Client: My target is a universal stress protein from Planctomycetota, and I have an 89-residue minibinder for it.

The target's sequence is: MHIELKRICCPIDFSDAATHSLRYGLTLAQQFGAQLHLLHVVQDIMPTVAEPGMAILPSDELIRNLEAGAKEGLEKAIPEDWEHSVDLLHVVRQGLPFHEICRYAKQEEVDLIILGTHGRSGLAHFLMGSVAERVVRAAPCPVLTVRNPEHEFILPD

The starting binder is: MAKLKLKNKPKKGYSPLPGSGMVQFRDDEGVELFLIKNPEQDPEEYKKEMFELAEEIIKRLFKNDKDYVLEFLFNEKEPRELFEKKKKK

In silico complex, binder last:
């Protein structure tokens, strides 16, 4: 009753596990009157080959295009049939996921980070193995991890 | 209807990183939530704060519609068990 959460962060890697944890984030943000930060970290950008036999390092323009695409993904991360009145912030960062998540949480004074326990195929292992553990170890605030058994979780009203 | 159960020792399965404790929520449908934070202060205050936060989160998520168990767990394999000497009693 004396607990106040103003800012909740949900790192999103566009997996089913991230969508599952996002329902918890929306519910808590609405119940606490908190702002919900949807954060995606664009991992290292691979060089592209503009001409045969020549690699081109990522340009600022390419990075901006990847960030724009990620931001569009965040805008669609919440299904339209999920009704809510939550103040949402869509945030894209670039770098090592665990580092940027913890840095963001510190910089923005996030009160709670919410992580899903399963990511996408290969990213799921990375997120649940090294990323989730590293976030928990380094986070400047509490971390709520959400583990769903094989069946989809339905939040009560 | 909410039931609170405090435990001093880690259980099998997922456990927090070394040097940290966690509050685990578990219901009969297999839903598991873990609230984890690195300890920064007195172990009893840390445990109290974590339980209060966990209880508020659960109330907001489920609004007392479920029977559940809250447990405080800690990892015994690290050089610092935050609560082993101050959990009394």
């Amino acid at each position: 009753m004396h607990i106040e959460l103003k800012r909740i962060c949900c790192p999103i890697d566009f997996s089913d596990a991230a969508t599952h944890s996002l329902r918890y984030g929306l519910t808590l943000a609405q119940q606490f009157g908190a702002q919900l930060h949807l954060l995606h970290v664009v991992q290292d950008i691979m060089p592209t080959v503009a001409e045969p036999g020549m690699a081109i390092l990522p340009s600022d323009e390419l990075i901006r295009n990847l960030e724009a695409g990620a931001k569009e993904g965040l805008e669609k991360a919440i299904p339209e049939d999920w009704e809510h009145s939550v103040d949402l912030l869509h945030v894209v960062r670039q770098g090592l996921p665990f580092h940027e998540i913890c840095r963001y949480a510190k910089q923005e004074e996030v009160d709670l980070i919410i992580l899903g326990t399963h990511g996408r195929s290969g990213l799921a292992h990375f997120l649940m193995g090294s990323v989730a553990e590293r976030v928990v170890r380094a986070a400047p605030c509490p971390v709520l991890t959400v583990r769903n058994p094989e069946h989809e979780f339905i939040l009560p009203d | 209807m909410a039931k609170l159960k405090l435990k001093n020792k880690p259980k099998k399965g997922y456990s927090p990183l070394p040097g940290s404790g966690m509050v685990q929520f578990r219901d009969d449908e297999g839903v598991e939530l873990f609230l984890i934070k690195n300890p920064e202060q007195d172990p009893e205050e840390y445990k109290k704060e974590m339980f209060e936060l966990a209880e508020e989160i659960i109330k907001r998520l489920f609004k007392n519609d479920k029977d559940y168990v809250l447990e405080f767990l800690f990892n015994e394999k690290e050089p610092r068990e935050l609560f082993e000497k101050k959990k009394k009693k």

Where does it sit?

Consultant: Its second strand pairs with the target strand running from V143 to R147, and its first helix lies against target I3, Y24, L28 and F32. Binder loops reach the target helix bearing V136 and R137. All structures and outcomes here are computed predictions rather than measurements.

Client: Is the mutant with K to R at position 63 a poorer binder than the starting design?

Consultant: No, it is predicted to be equivalent. In a binder loop, K63 only grazes target Q31 and D157, and arginine finds no lasting partner. The starting sequence remains the working design, the one each new mutant is built on and compared with.

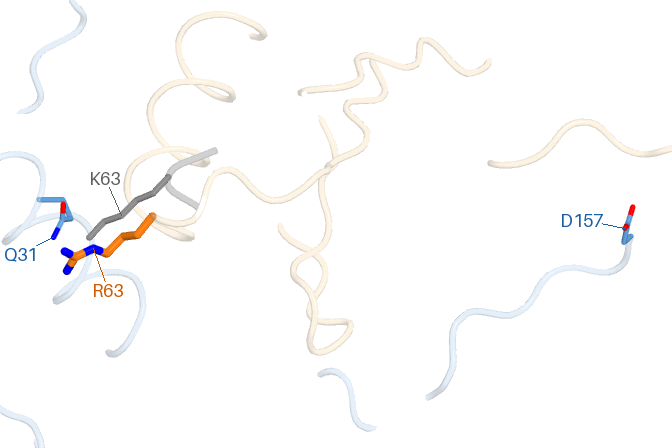
K to R at binder position 63, with the old side chain gray, the new one orange, and target Q31 and D157 blue. Throughout, dashed lines are the polar contacts of just the one model drawn; some don't hold up in repeat predictions, and the text doesn't count them.

Client: What's the binding outcome of E to S at position 29?

Consultant: No meaningful shift is predicted. This loop glutamate just brushes target P149, and the smaller, uncharged serine makes no consistent contact, so there seems little to lose.

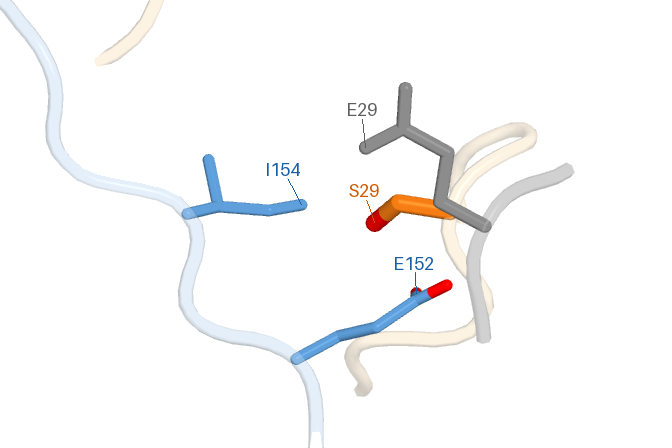
E to S at binder position 29, shown with target E152 and I154.

Client: I'm deciding whether to order F to W at position 62. Does it bind better or worse than the working design?

Consultant: Neither; modelled binding is about the same. F62, in the binder's first helix, rests against target F153, a contact the bulkier tryptophan gives up. Binder R60 also loses its hydrogen bond to the backbone of target Q31, so neither interaction looks essential.

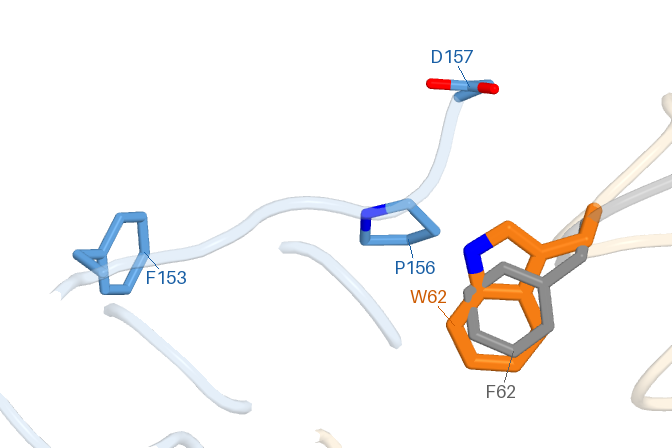
F to W at binder position 62, with target F153, P156 and D157.

Client: Gain, loss or no change from I to Y at position 36?

Consultant: A predicted gain. On the pairing strand, isoleucine touches target V136 and makes a backbone hydrogen bond with V143. Tyrosine keeps both and also reaches target M128 and T145, probably because its ring covers more of this largely nonpolar patch. Binder F34 now meets target R147, and binder N38 bonds to the backbone of target A139. This becomes the working design.

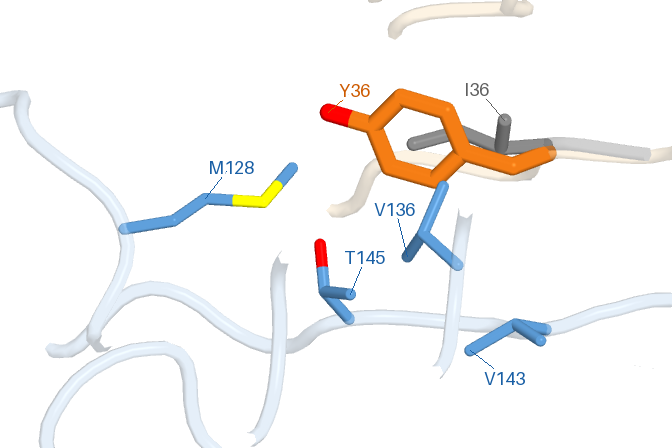
I to Y at binder position 36, with target M128, V136, V143 and T145.

Client: Is E to K at position 32 worth synthesizing if my goal is tighter binding?

Consultant: No, it is predicted to bind far worse. Binder E32, on the same strand, holds target R147 through a salt bridge, packing and a backbone hydrogen bond. With lysine, the binder docks differently and that backbone bond goes to target T145. Repulsion between lysine and arginine is a plausible cause.

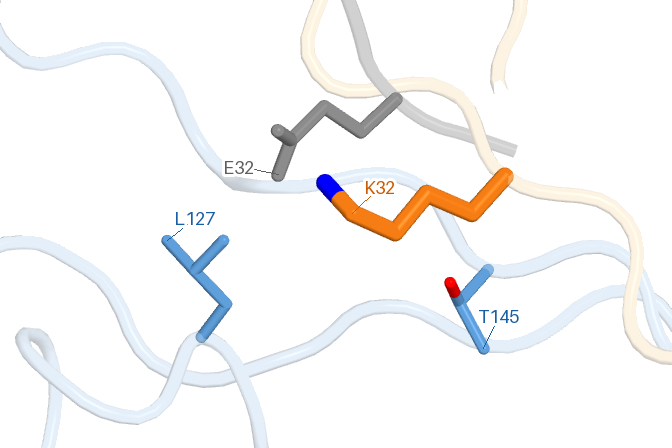
E to K at binder position 32, with target L127 and T145 and the old binder overlaid on the new pose.

Client: Is S to V at position 20 expected to be affinity-enhancing or affinity-reducing?

Consultant: Expected to be enhancing. The loop serine has no regular partner, while valine lightly touches target V136 and R137. Binder L17 adds contact with target M128, binder P18 a backbone hydrogen bond to target R137, and binder E56 contact with target F32. The branched, nonpolar side chain may help settle the loop against the target helix. The working design takes on this mutation.

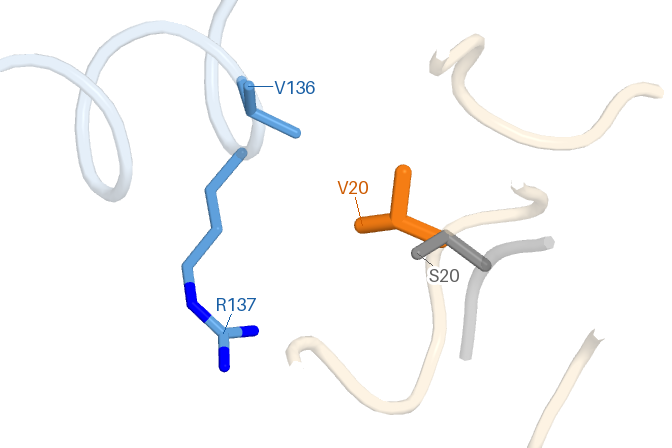
S to V at binder position 20, with target V136 and R137.

Client: Does L to I at position 17 make a poorer binder than the working design?

Consultant: No, an equivalent one in the prediction. Either isomer lets this loop position nestle against target M128, E133, V136 and R137, so the branching seems unimportant. Binder P18 loses its bond to target R137 at no evident cost. Leucine stays.

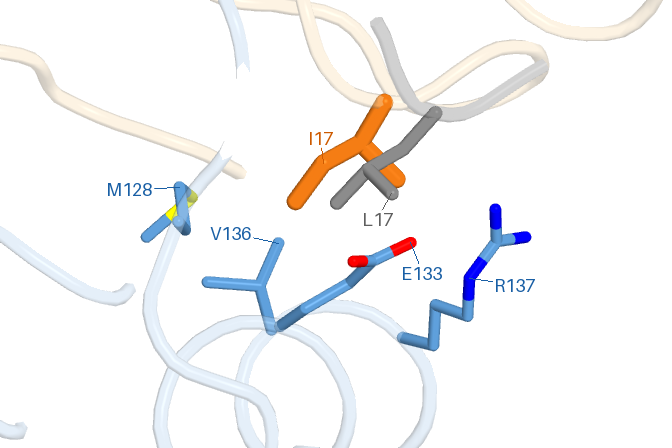
L to I at binder position 17, with target M128, E133, V136 and R137.

Client: What happens to binding with L to I at position 53?

Consultant: No meaningful computed shift. From the binder's helix, leucine presses against target I3 and P142, whereas isoleucine only skims P142. Binder E32 recovers a backbone bond to target R147 that the working design lacks, which may offset the looser fit.

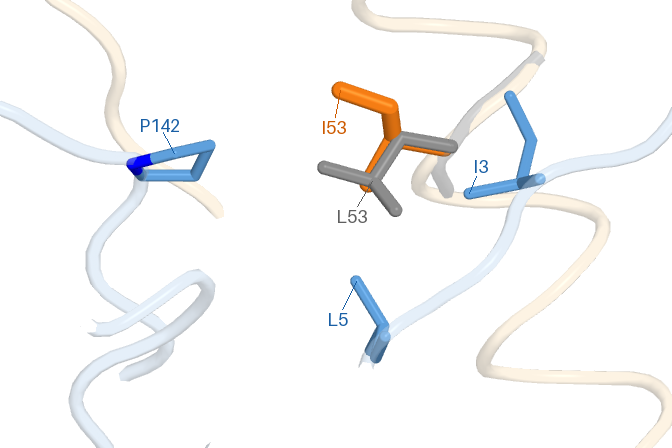
L to I at binder position 53, with target I3, L5 and P142.

Client: If I order Y to F at position 36, should I expect better or worse binding?

Consultant: Neither; expect about the same. Phenylalanine retains target V136, T145 and the backbone bond to V143, exchanging M128 for F126. That suggests the ring matters more than the hydroxyl. The working design keeps tyrosine.

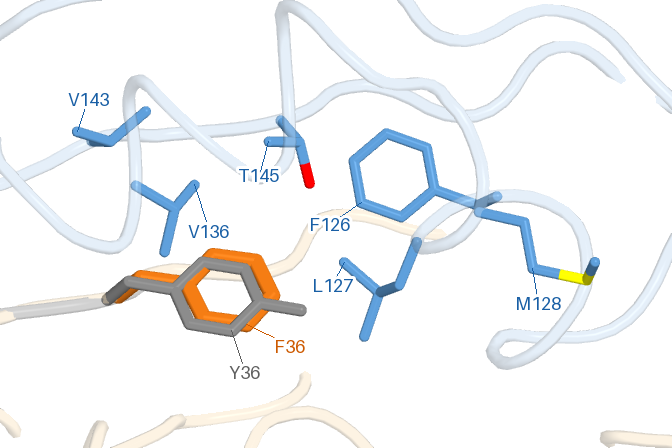
Y to F at binder position 36, with target F126, M128, V136, V143 and T145.

Client: Gain, loss or no change from F to E at position 34?

Consultant: No predicted change. This strand position keeps its backbone pairing with target T145, and glutamate adds further hydrogen bonding there and a salt bridge to target R147. The cost of drawing a charge out of water may cancel the benefit, as may binder L53 parting from target I3.

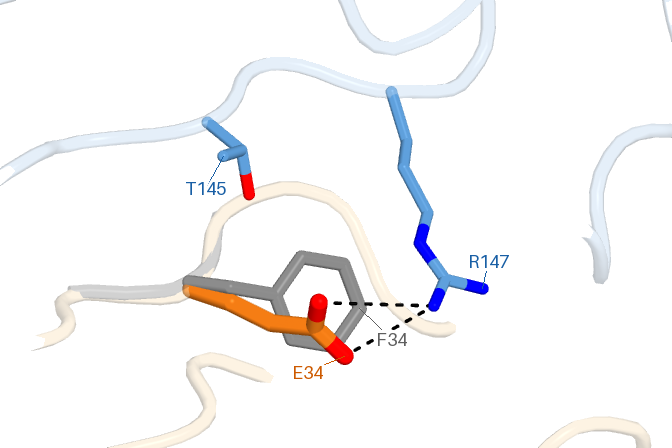
F to E at binder position 34, with target T145 and R147.

Client: For tighter binding, is E to D at position 78 worth making?

Consultant: Probably not; modelled binding looks unchanged. Neither acid engages the target from this loop. Contacts shuffle elsewhere, with binder E32 bonding to target S121 and binder E56 leaving target F32, to no net effect.

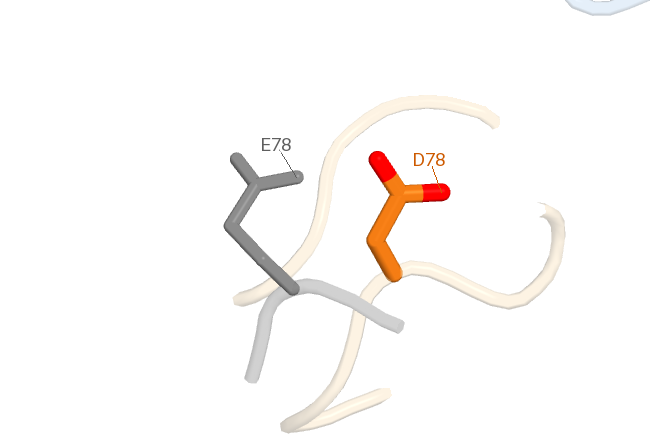
E to D at binder position 78, with the old binder overlaid on the new pose and no target residue near enough to draw.

Client: Should E to Y at position 29 enhance affinity or reduce it?

Consultant: It is expected to do neither. The loop glutamate is unengaged in the working design, and tyrosine merely brushes target Y24 and F153. The binder shifts, bringing its F25 onto target L144 but taking its L33 off target Y24 and V146, among other exchanges that appear to balance.

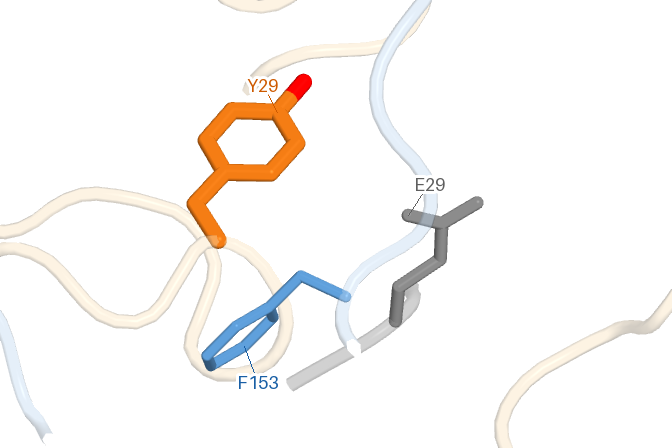
E to Y at binder position 29, with target F153 and the old binder overlaid on the new pose.

Client: Is the mutant with N to E at position 38 a poorer binder?

Consultant: No, it is computed to be equivalent. The loop asparagine hydrogen-bonds to the backbone of target V136, R137 and A139, and glutamate, lacking the amide donor, loses all that. The binder shifts, and its E32 gives up the salt bridge to target R147. New backbone pairing, binder G30 with target R147 and binder E32 with target T145, may compensate.

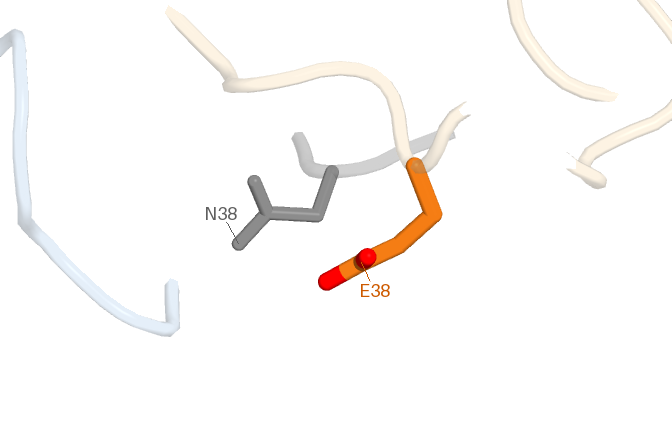
N to E at binder position 38, with the old binder overlaid on the new pose and no target residue within drawing range.

Client: What's the outcome for binding of E to D at position 52?

Consultant: No meaningful shift is expected. Both acids lie against target M1 from the binder's helix, so the shorter one apparently reaches far enough.

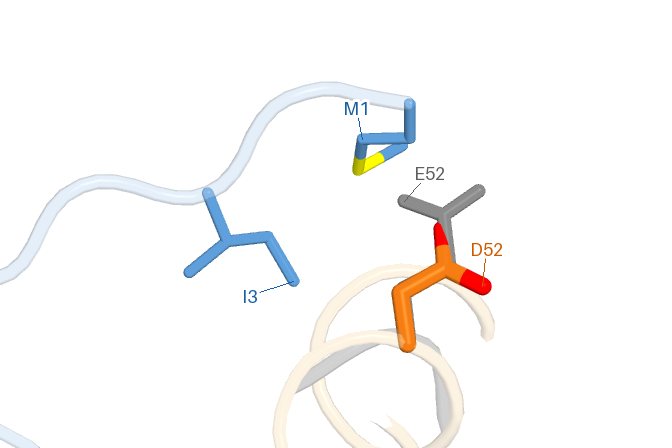
E to D at binder position 52, with target M1 and I3.

Client: I'm considering ordering R to D at position 60. Better or worse than the working design?

Consultant: Far worse; predicted binding drops sharply. From the helix, arginine stretches along target Q31 and F32 and bonds to the Q31 backbone. Aspartate keeps only the packing with Q31. The binder shifts, its N38 losing target A139 and its L53 losing target I3. Since the position 62 mutant sheds the same Q31 bond harmlessly, lost reach or reversed charge is the likelier cause.

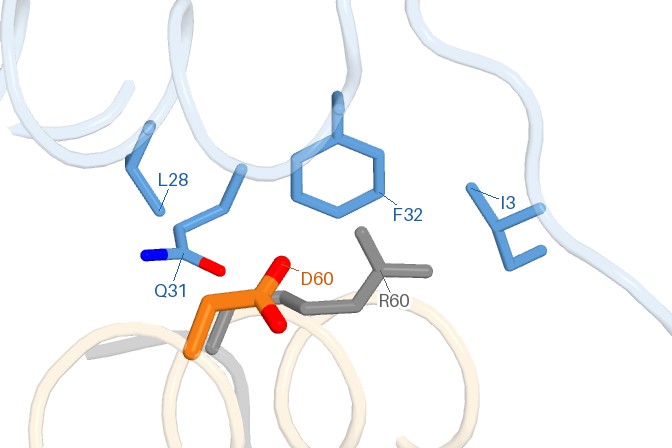
R to D at binder position 60, with target I3, L28, Q31 and F32.

Client: Gain, loss or no change from Y to L at position 46?

Consultant: A gain, by the prediction. Neither residue at this helix position stays in touch with the target. Elsewhere, binder F25 meets target L144 and the backbones of binder V31 and E32 bond to target R147, while binder P18 loses its bond to target R137. The effect looks indirect, perhaps through the binder's own packing, though the contacts don't show how. This mutation joins the working design.

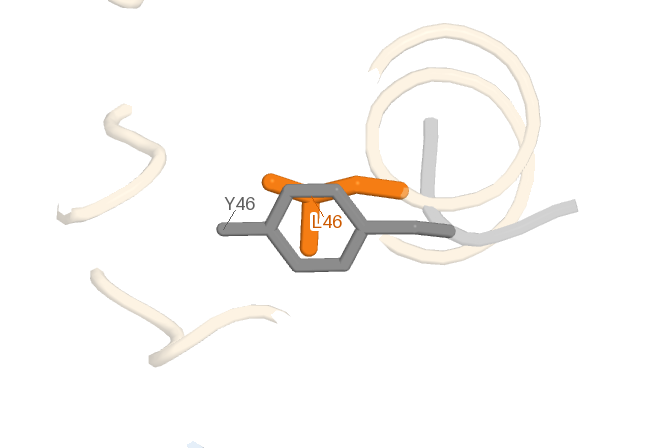
Y to L at binder position 46, with no target residue close enough to show.

Client: Is Q to I at position 41 worth synthesizing for tighter binding?

Consultant: No, it is predicted to bind worse. Neither side chain holds the target from this loop, yet the binder shifts. Its V31 loses the bond to target R147, its K37 leaves target P142, and its L53 leaves target L5. Those losses may account for the drop, but the contacts don't explain why isoleucine causes them.

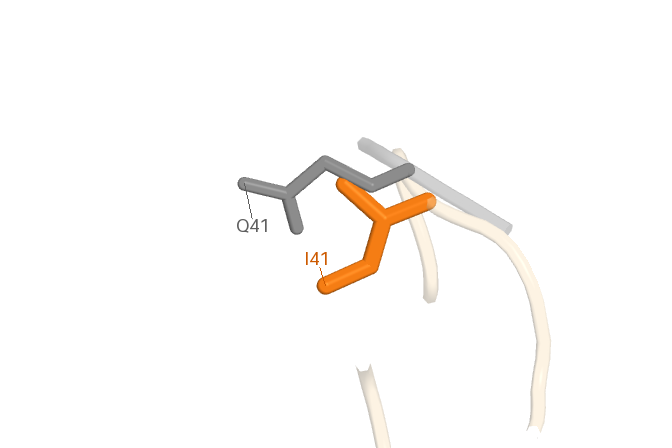
Q to I at binder position 41, with no target residue near enough to appear.

Client: Which design comes out best overall?

Consultant: The one combining I to Y at position 36, S to V at position 20 and Y to L at position 46. Its predicted binding is far better than the starting design's, and its interface is modelled with confidence.

Its sequence is: MAKLKLKNKPKKGYSPLPGVGMVQFRDDEGVELFLYKNPEQDPEELKKEMFELAEEIIKRLFKNDKDYVLEFLFNEKEPRELFEKKKKK

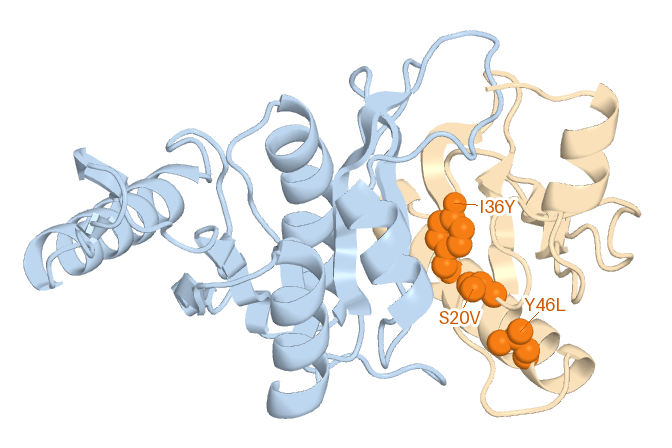
The whole final complex, with the target pale blue, the binder pale orange and the side chains that differ from the start as orange spheres.

Client: So what does this target want from a binder?

Consultant: The predictions favor a binder strand paired with target V143, T145 and R147. On it, they favor glutamate at position 32, facing target R147, and an aromatic ring at 36, tyrosine or phenylalanine, over target V136 and T145. Binder L33 and L35 supply nonpolar packing, though neither is varied here.

In the binder's helix, they favor the long, positive arginine at 60 against target Q31 and F32, alongside the nonpolar contacts of binder L53, I57 and L61. Leucine and isoleucine serve equally at binder positions 17 and 53. Valine is preferred to serine at 20, and leucine to tyrosine at 46, away from the interface.

They disfavor the charge reversals at binder positions 32 and 60 most strongly, and isoleucine at 41 as well. An added salt bridge from position 34 brings no predicted benefit, so judge a new contact together with what happens across the rest of the interface.